The starting design was a 74-residue minibinder that laid its second and third helices across the β-strands of its target, the ribosome-associated translation inhibitor RaiA from Burkholderiales.

Target sequence: MQNSLQILFRDIPSSEAIDAEIRKRVAKLEKLCGDLMSCQVSVESEANHKTQGKLFRVRVDVTAPGTELVVDGSRTSNEDAYVAVRDSFDAMTRQVEEFVQRRRGDVKTHTA

Starting design: GLEEFLEKARKLMEPEDYENFAKIIRRWYDRGLEFYGGELTKEQEEAAIKFYKAVLEKWLAWLERERKAREENQ

Predicted complex (target, then binder):
Amino acid sequence: MQNSLQILFRDIPSSEAIDAEIRKRVAKLEKLCGDLMSCQVSVESEANHKTQGKLFRVRVDVTAPGTELVVDGSRTSNEDAYVAVRDSFDAMTRQVEEFVQRRRGDVKTHTA
Amino acid sequence: GLEEFLEKARKLMEPEDYENFAKIIRRWYDRGLEFYGGELTKEQEEAAIKFYKAVLEKWLAWLERERKAREENQ
């Protein structure tokens, strides 16, 4: 998956620390599901009208067999870029776990 | 560019599989355009095509695994 990962930055300089954190989180997603095909992550800053500062929005798009999984980052934006990355990937992790449970029928406990 | 890449990919799979693949690629291309304000530089387009080539390899591998699974169920 690291070869099929694209990380885009807009209105902020790229950051080795943020890049590394994204790659670490993508590797964790791949451990959850080895059949993830691709991931695109975009990091952008937006004006925060209330604080005169910046909000970071992190979007995560994952292609899986037969579907796309998306966290658009609107609910996980943050003034700290690291937090925005963490929260967006936490949301994506939940989506990937649900996808794996539905497709594999593996050791995960069934609900109902 | 993009159309040249997609034309090559069309030859590698069945039409229905290609249509699904091309939708994904065009959506990412459109997303990149939106992200960069409506235009891609030559460097950005080249980086995108490199990424799409990696995705194509994964897609073809998945199609092959799916085909084998169907044969085993028959």
């Amino acid at each position: 998956m690291q070869n099929s990962l694209q990380i885009l930055f807009r209105d902020i300089p790229s950051s080795e620390a943020i890049d590394a954190e994204i790659r670490k989180r993508v590797a964790k997603l791949e451990k959850l599901c080895g059949d993830l095909m691709s991931c695109q992550v975009s990091v952008e800053s937006e004006a925060n009208h209330k604080t005169q500062g910046k909000l970071f929005r992190v979007r995560v798009d994952v292609t899986a067999p037969g579907t796309e999984l998306v966290v658009d980052g609107s609910r996980t934006s943050n003034e700290d870029a690291y937090v925005a990355v963490r929260d967006s990937f936490d949301a994506m992790t939940r989506q990937v776990e649900e996808f794996v449970q539905r497709r594999r029928g593996d050791v995960k406990t069934h609900t109902a | 560019g993009l159309e040249e890449f997609l034309e090559k990919a069309r030859k590698l799979m069945e039409p229905e599989d290609y249509e699904n693949f091309a939708k994904i690629i065009r959506r990412w291309y459109d997303r990149g355009l939106e992200f960069y304000g409506g235009e891609l530089t030559k460097e950005q387009e080249e980086a995108a095509i490199k990424f799409y080539k990696a995705v194509l390899e994964k897609w073809l591998a998945w199609l092959e695994r799916e085909r084998k699974a169907r044969e085993e169920n028959q």

On binder helix 2, R27, W28, R31 and F35 lined the interface, with F35 reaching the target's L8 to R10. On helix 3, F51 lay against the strands, while K58, W59 and W62 gathered around target M37. All structures were modelled, and all binding effects were predicted from them rather than measured. Each round mutated the current lead, which was replaced only when a variant improved on it.

Round 1 tried F51E, replacing a ring that rested on target S4, L5, Q6, S38 and C39. With the starting design as the baseline, the mutation lowered predicted affinity. The variant could not be placed reliably on the target. Probably a carboxylate was costly to bury there and covered less surface than the ring.

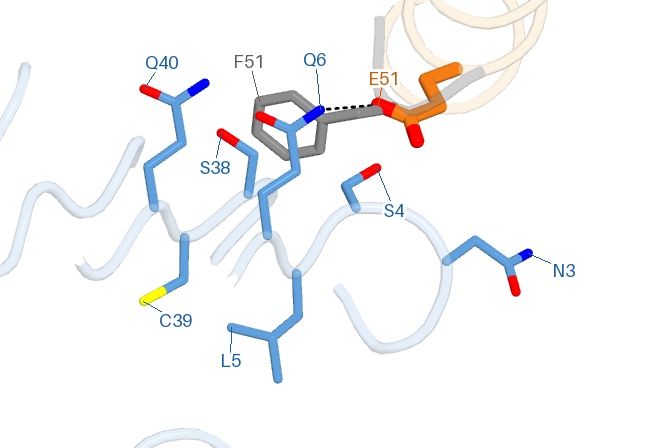
F51E near target S4, Q6, S38 and C39, with the old side chain gray, the new one orange and target residues blue. Throughout, dashed lines are the polar contacts of just the one model drawn; the description keeps to bonds found in a majority of the models.

Round 2 combined F35K/F51H, changing that same ring and the one that covered target L8, F9, R10, S42 and E44. The computed effect was a drop in affinity. No dependable binding geometry emerged. Both replacements were more polar, which may have weakened packing, but their effects could not be separated.

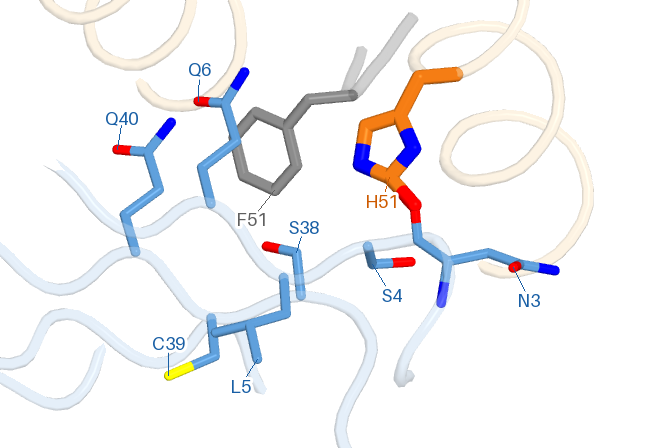
F51H beside target S4, Q6, S38 and C39.

Round 3, I24V/F35L, shortened an isoleucine that grazed target T63 and E68 and made position 35 aliphatic. Predicted binding was about unchanged. V24 still brushed target E68, and L35 held target L8, R10 and E44, though without the backbone hydrogen bond to R10. A smaller hydrophobic residue apparently sufficed there.

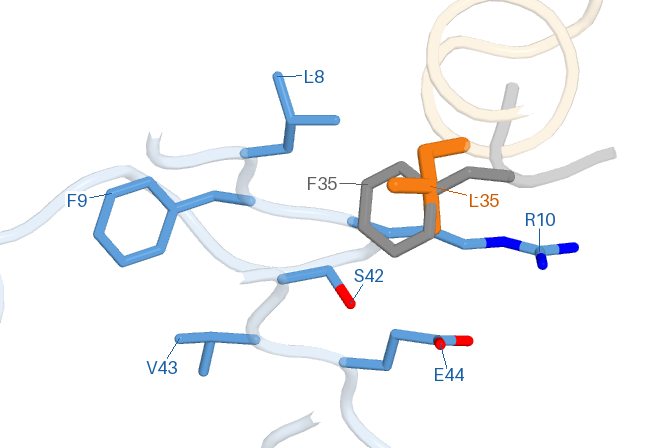
F35L beside target L8, F9, R10 and E44.

Round 4, I24F/V55G, enlarged position 24 and removed a valine that sat against target S38. The pair had essentially no predicted effect. F24 reached target M37 and T63, while G55 only skimmed target S4 and M37. Gains and losses, including small changes nearby, may have cancelled.

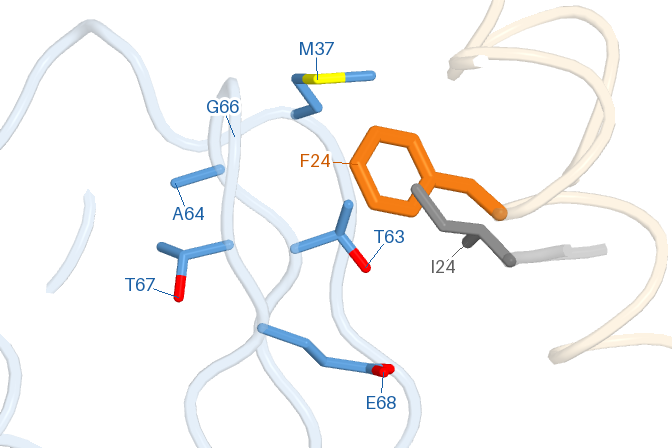
I24F with target M37, T63 and E68.

Round 5 tested R65H, replacing the arginine that formed a salt bridge with target D35. The variant was modelled as about equally effective a binder. H65 made no lasting contact, suggesting that this bridge to a target loop contributed little.

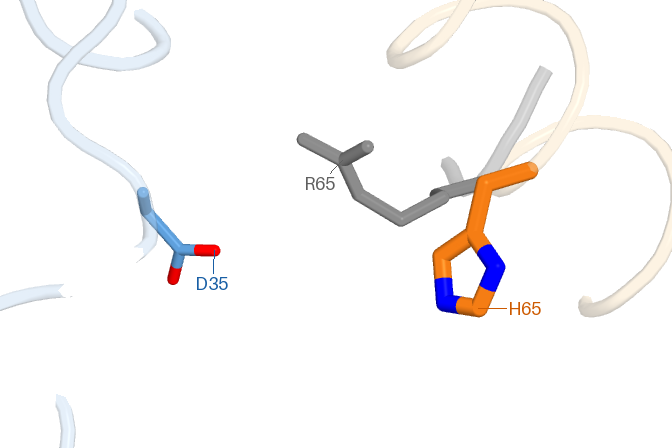
R65H with target D35.

Round 6, F35E/A48I, replaced the ring over target L8 to R10 and an alanine in glancing contact with target Q6. When the pair was introduced, the predicted complex was weaker. Its arrangement was too uncertain to assign contacts. Glutamate plausibly suited neither the target's hydrophobic L8 nor its acidic E44, although A48I could also have contributed.

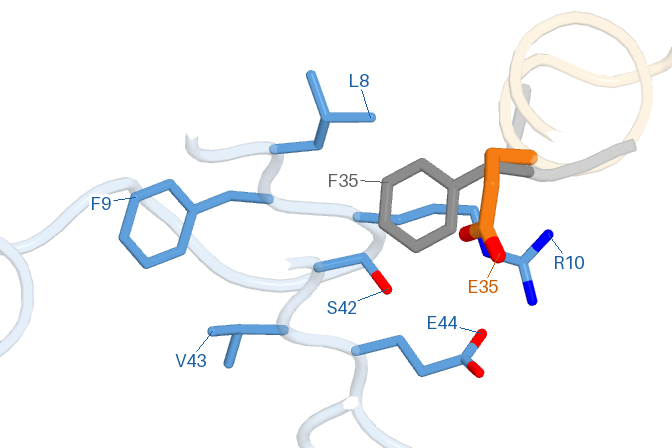
F35E, laid onto the earlier design's pose, with target L8, R10 and E44.

Round 7 applied W62R to the tryptophan lying on target M37 and P65. Relative to the current lead, predicted affinity stayed near baseline. Arginine touched the same residues, its long aliphatic stem perhaps standing in for the ring.

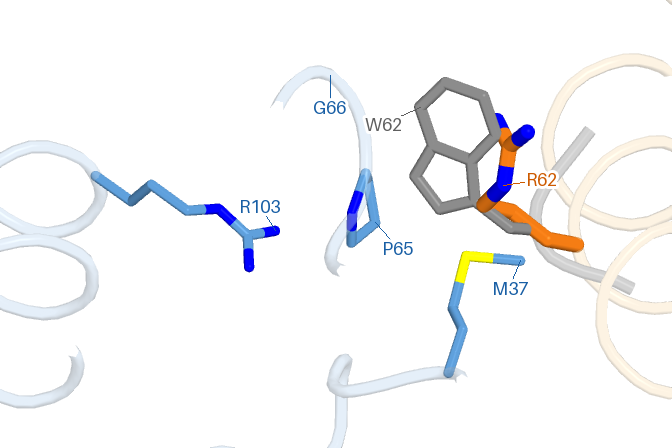
W62R near target M37, P65 and G66.

Round 8, R27N/K58L, changed the arginine paired with target E68 and the lysine resting on target M37. Together the mutations lowered predicted affinity. The model gave no trustworthy placement. Asparagine could not have kept the salt bridge, but neither mutation could be singled out as the cause.

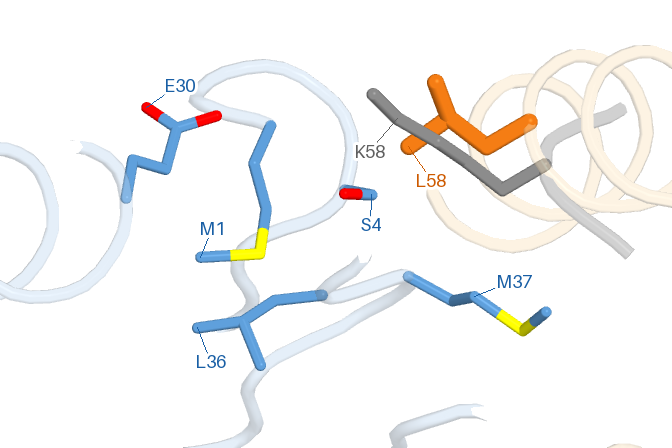
K58L near target S4, L36 and M37.

Round 9 tried W28N, replacing a tryptophan spread over target S38, Q40 and T63. Predicted binding improved greatly, and this variant became the current lead. N28 hydrogen-bonded to target Q40, and binder W62 gained contact with target G66, although binder R27 lost its salt bridge and V55 left target S38. The likely explanation was that this polar patch preferred a small hydrogen-bonding partner to a bulky ring.

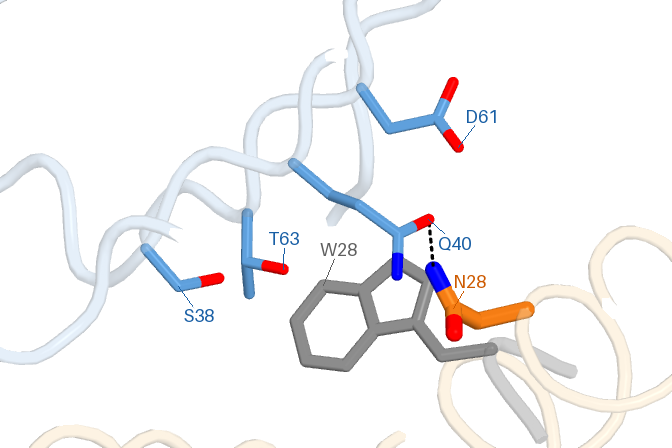
W28N among target S38, Q40, D61 and T63.

Round 10, E34K/K58G, altered a glutamate that lightly touched target R10 and the lysine on target M37. The pair was computed to be strongly unfavorable. K34 made a backbone hydrogen bond to target R10, but G58 scarcely reached M37. Lost packing, glycine's flexibility within a helix and a new positive charge near the target's arginine were all possible causes.

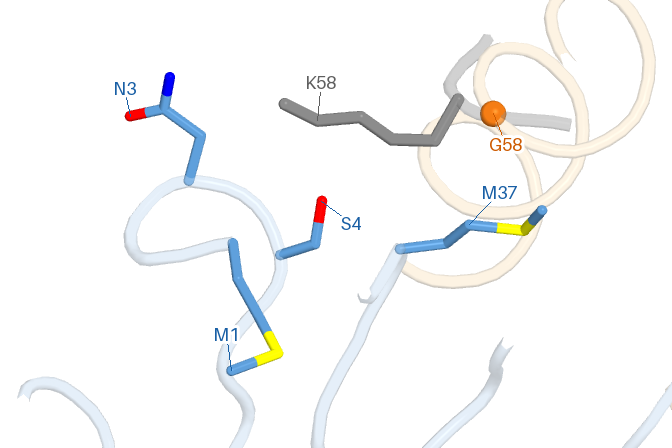
K58G near target S4 and M37.

Round 11, F35Y/F51Y, added a hydroxyl to each of two rings, one on the target's L8 to R10 and S42 to E44, the other on its S4, Q6 and S38 to Q40. As a variant of the current lead, it was predicted to be a far weaker binder. The binder shifted: Y35 hydrogen-bonded to the backbone of target F9, Y51 left the S38 to Q40 stretch, and N28 lost its bond to target Q40. New contacts from binder R27 and R31 apparently did not compensate.

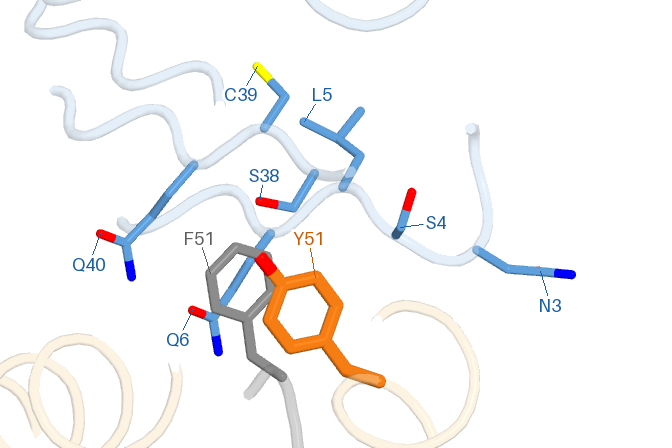
F51Y with target S4, L5, Q6, S38 and Q40.

Round 12, E39K/K58P, changed a binder loop residue with no persistent target contact and, again, the lysine on target M37. With both introduced, the predicted complex was tighter, and both were carried forward. K39 still had no steady partner and P58 still lay on M37, so the contacts did not explain the gain. Proline usually disturbs a helix, making this a poor basis for a general rule.

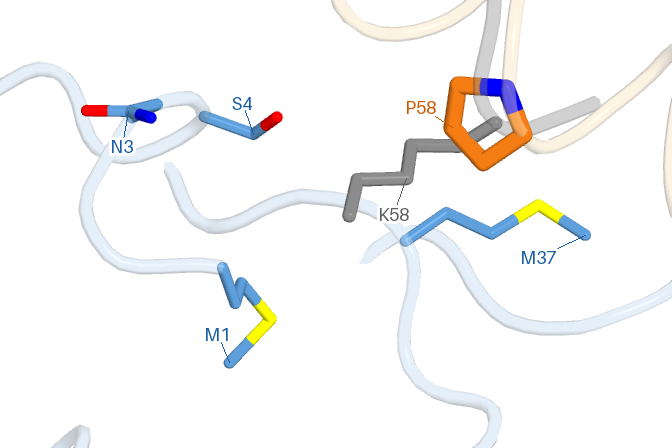
K58P near target S4 and M37.

Round 13 tested R31F/F51Y. Binder R31 formed salt bridges with target D61 and E68 but pressed against the like-charged target R59, while F51 covered target S4, Q6 and S38 to Q40. Against the current lead, the pair raised predicted affinity and was kept. F31 lay on target S42 and R59, plausibly relieving repulsion. Y51 hydrogen-bonded to target S38 and the backbone of Q40, and binder N28 gained a bond to target D61. Neither mutation was tested alone, but the contrast with round 11 suggested that the value of Y51 depended on the residues accompanying it.

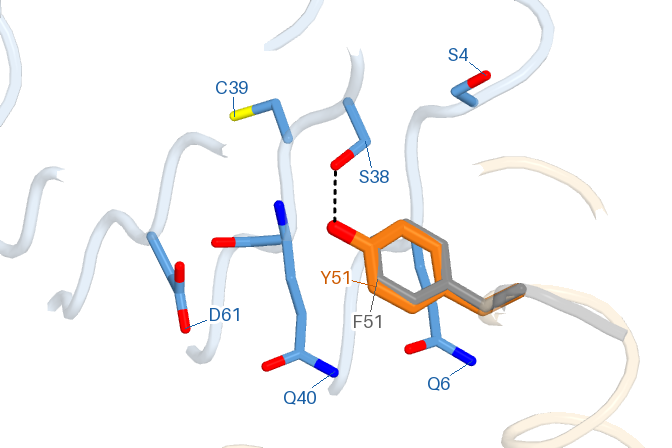
F51Y with target Q6, S38, C39 and Q40.

Round 14 applied A54L to an alanine that touched target S4 and made a backbone hydrogen bond to it. The mutation left predicted affinity about where it was. Leucine preserved both interactions, and its extra bulk seemed to add little.

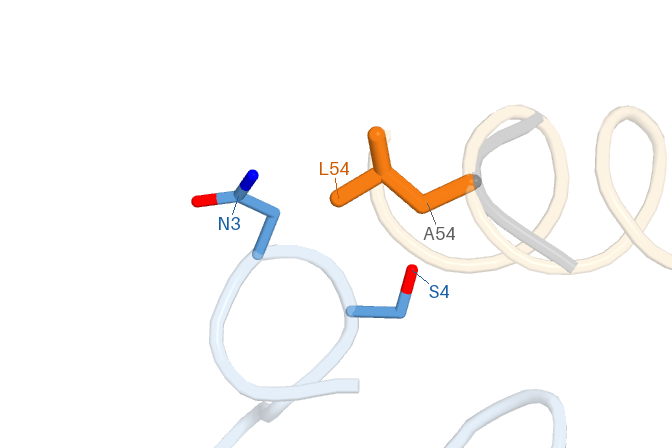
A54L beside target N3 and S4.

Round 15, A54L/R65V, repeated that mutation and replaced an arginine that by now only grazed target D35. Predicted binding was reduced. Neither new residue held a stable target contact. Since A54L alone had been neutral, the loss pointed to R65V or the combination. Histidine had been tolerated at 65, so valine's poor helix propensity seemed a likelier cause than the missing charge.

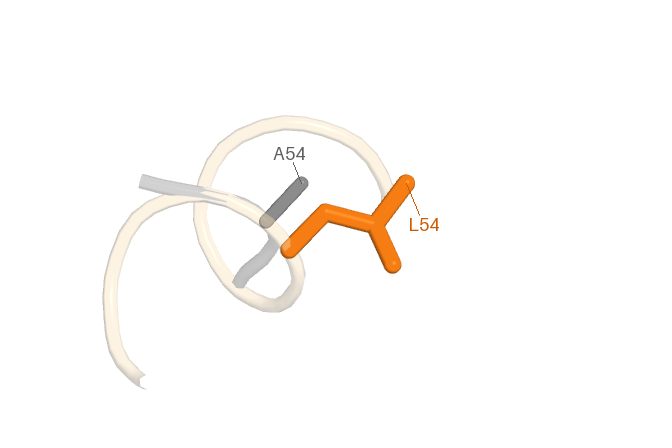
A54L, with the old binder laid onto the new pose and no target residue within drawing range.

Round 16, Y51M/W62L, replaced the tyrosine bonded to target S38 and Q40 and the tryptophan on target M37, P65 and G66. The predicted effect was highly unfavorable. M51 retained only target Q6, L62 lost target G66, and binder N28, A47 and A54 each gave up an interaction. The contact changes pointed mostly toward position 51, although the pairing left that unproven.

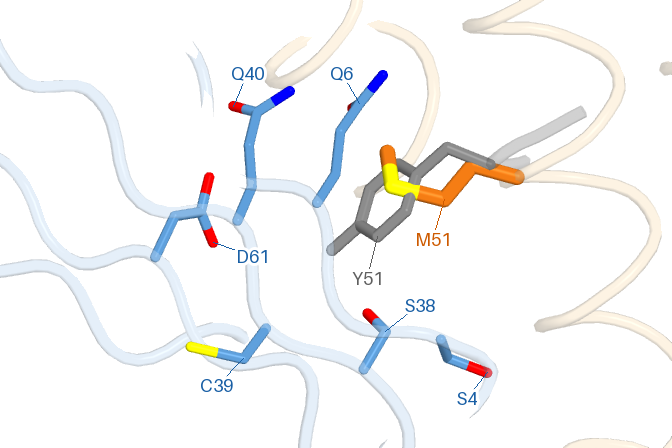
Y51M with target Q6, S38, C39 and Q40.

Round 17 tried F31E at the ring lying on target S42 and R59. The variant was predicted to be a much weaker binder. E31 sat near the target's acidic D61 and E68, and binder N28 lost its bond to D61. Repulsion from these carboxylates probably outweighed any attraction to R59.

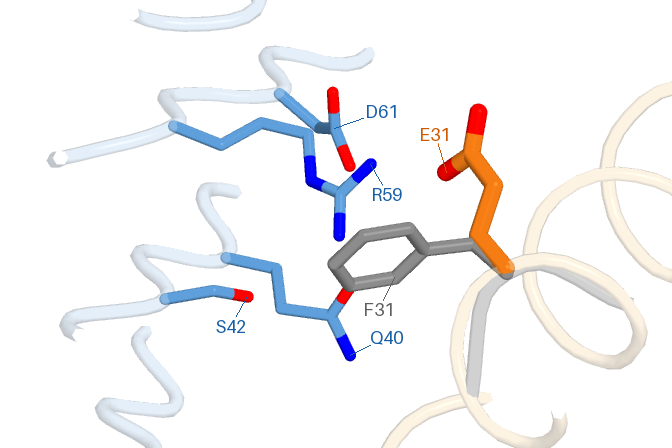
F31E among target Q40, S42, R59 and D61.

The best design was therefore that of round 13, carrying W28N/R31F/E39K/F51Y/K58P, and it was predicted to bind far better than the starting design, with a confidently modelled interface.

Final design: GLEEFLEKARKLMEPEDYENFAKIIRRNYDFGLEFYGGKLTKEQEEAAIKYYKAVLEPWLAWLERERKAREENQ

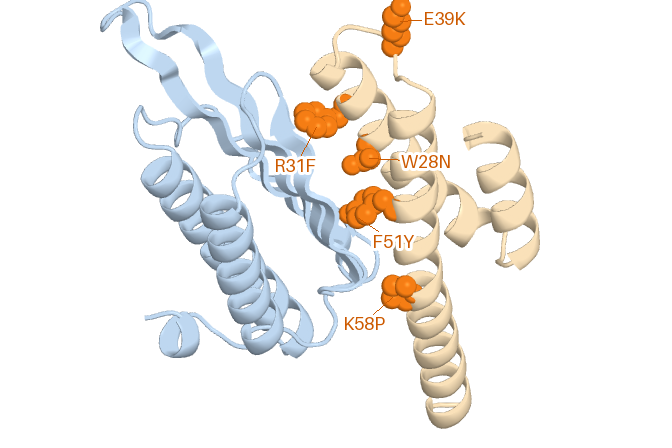
The final complex, with the target pale blue, the binder pale orange and side chains that differ from the start as orange spheres.

For this face of RaiA, the predictions favored an interface carried by binder positions 28, 31, 35 and 51. The clearest preference was for a small polar residue, asparagine, at 28, bonding to target Q40 and D61. Around it they favored an uncharged ring at 31 against target R59, a hydrophobic side chain at 35 over target L8 to R10, and an aromatic at 51, with tyrosine suitable when it could reach target S38 and Q40. Binder P58, W59 and W62 covered target M37, while positions 24, 54, 55, 62 and 65 tolerated some change. The predictions argued against acidic residues at 31 and 51 and, on the weaker evidence of paired mutations, against charge or tyrosine at 35, histidine or methionine at 51, glycine or leucine at 58, and valine at 65.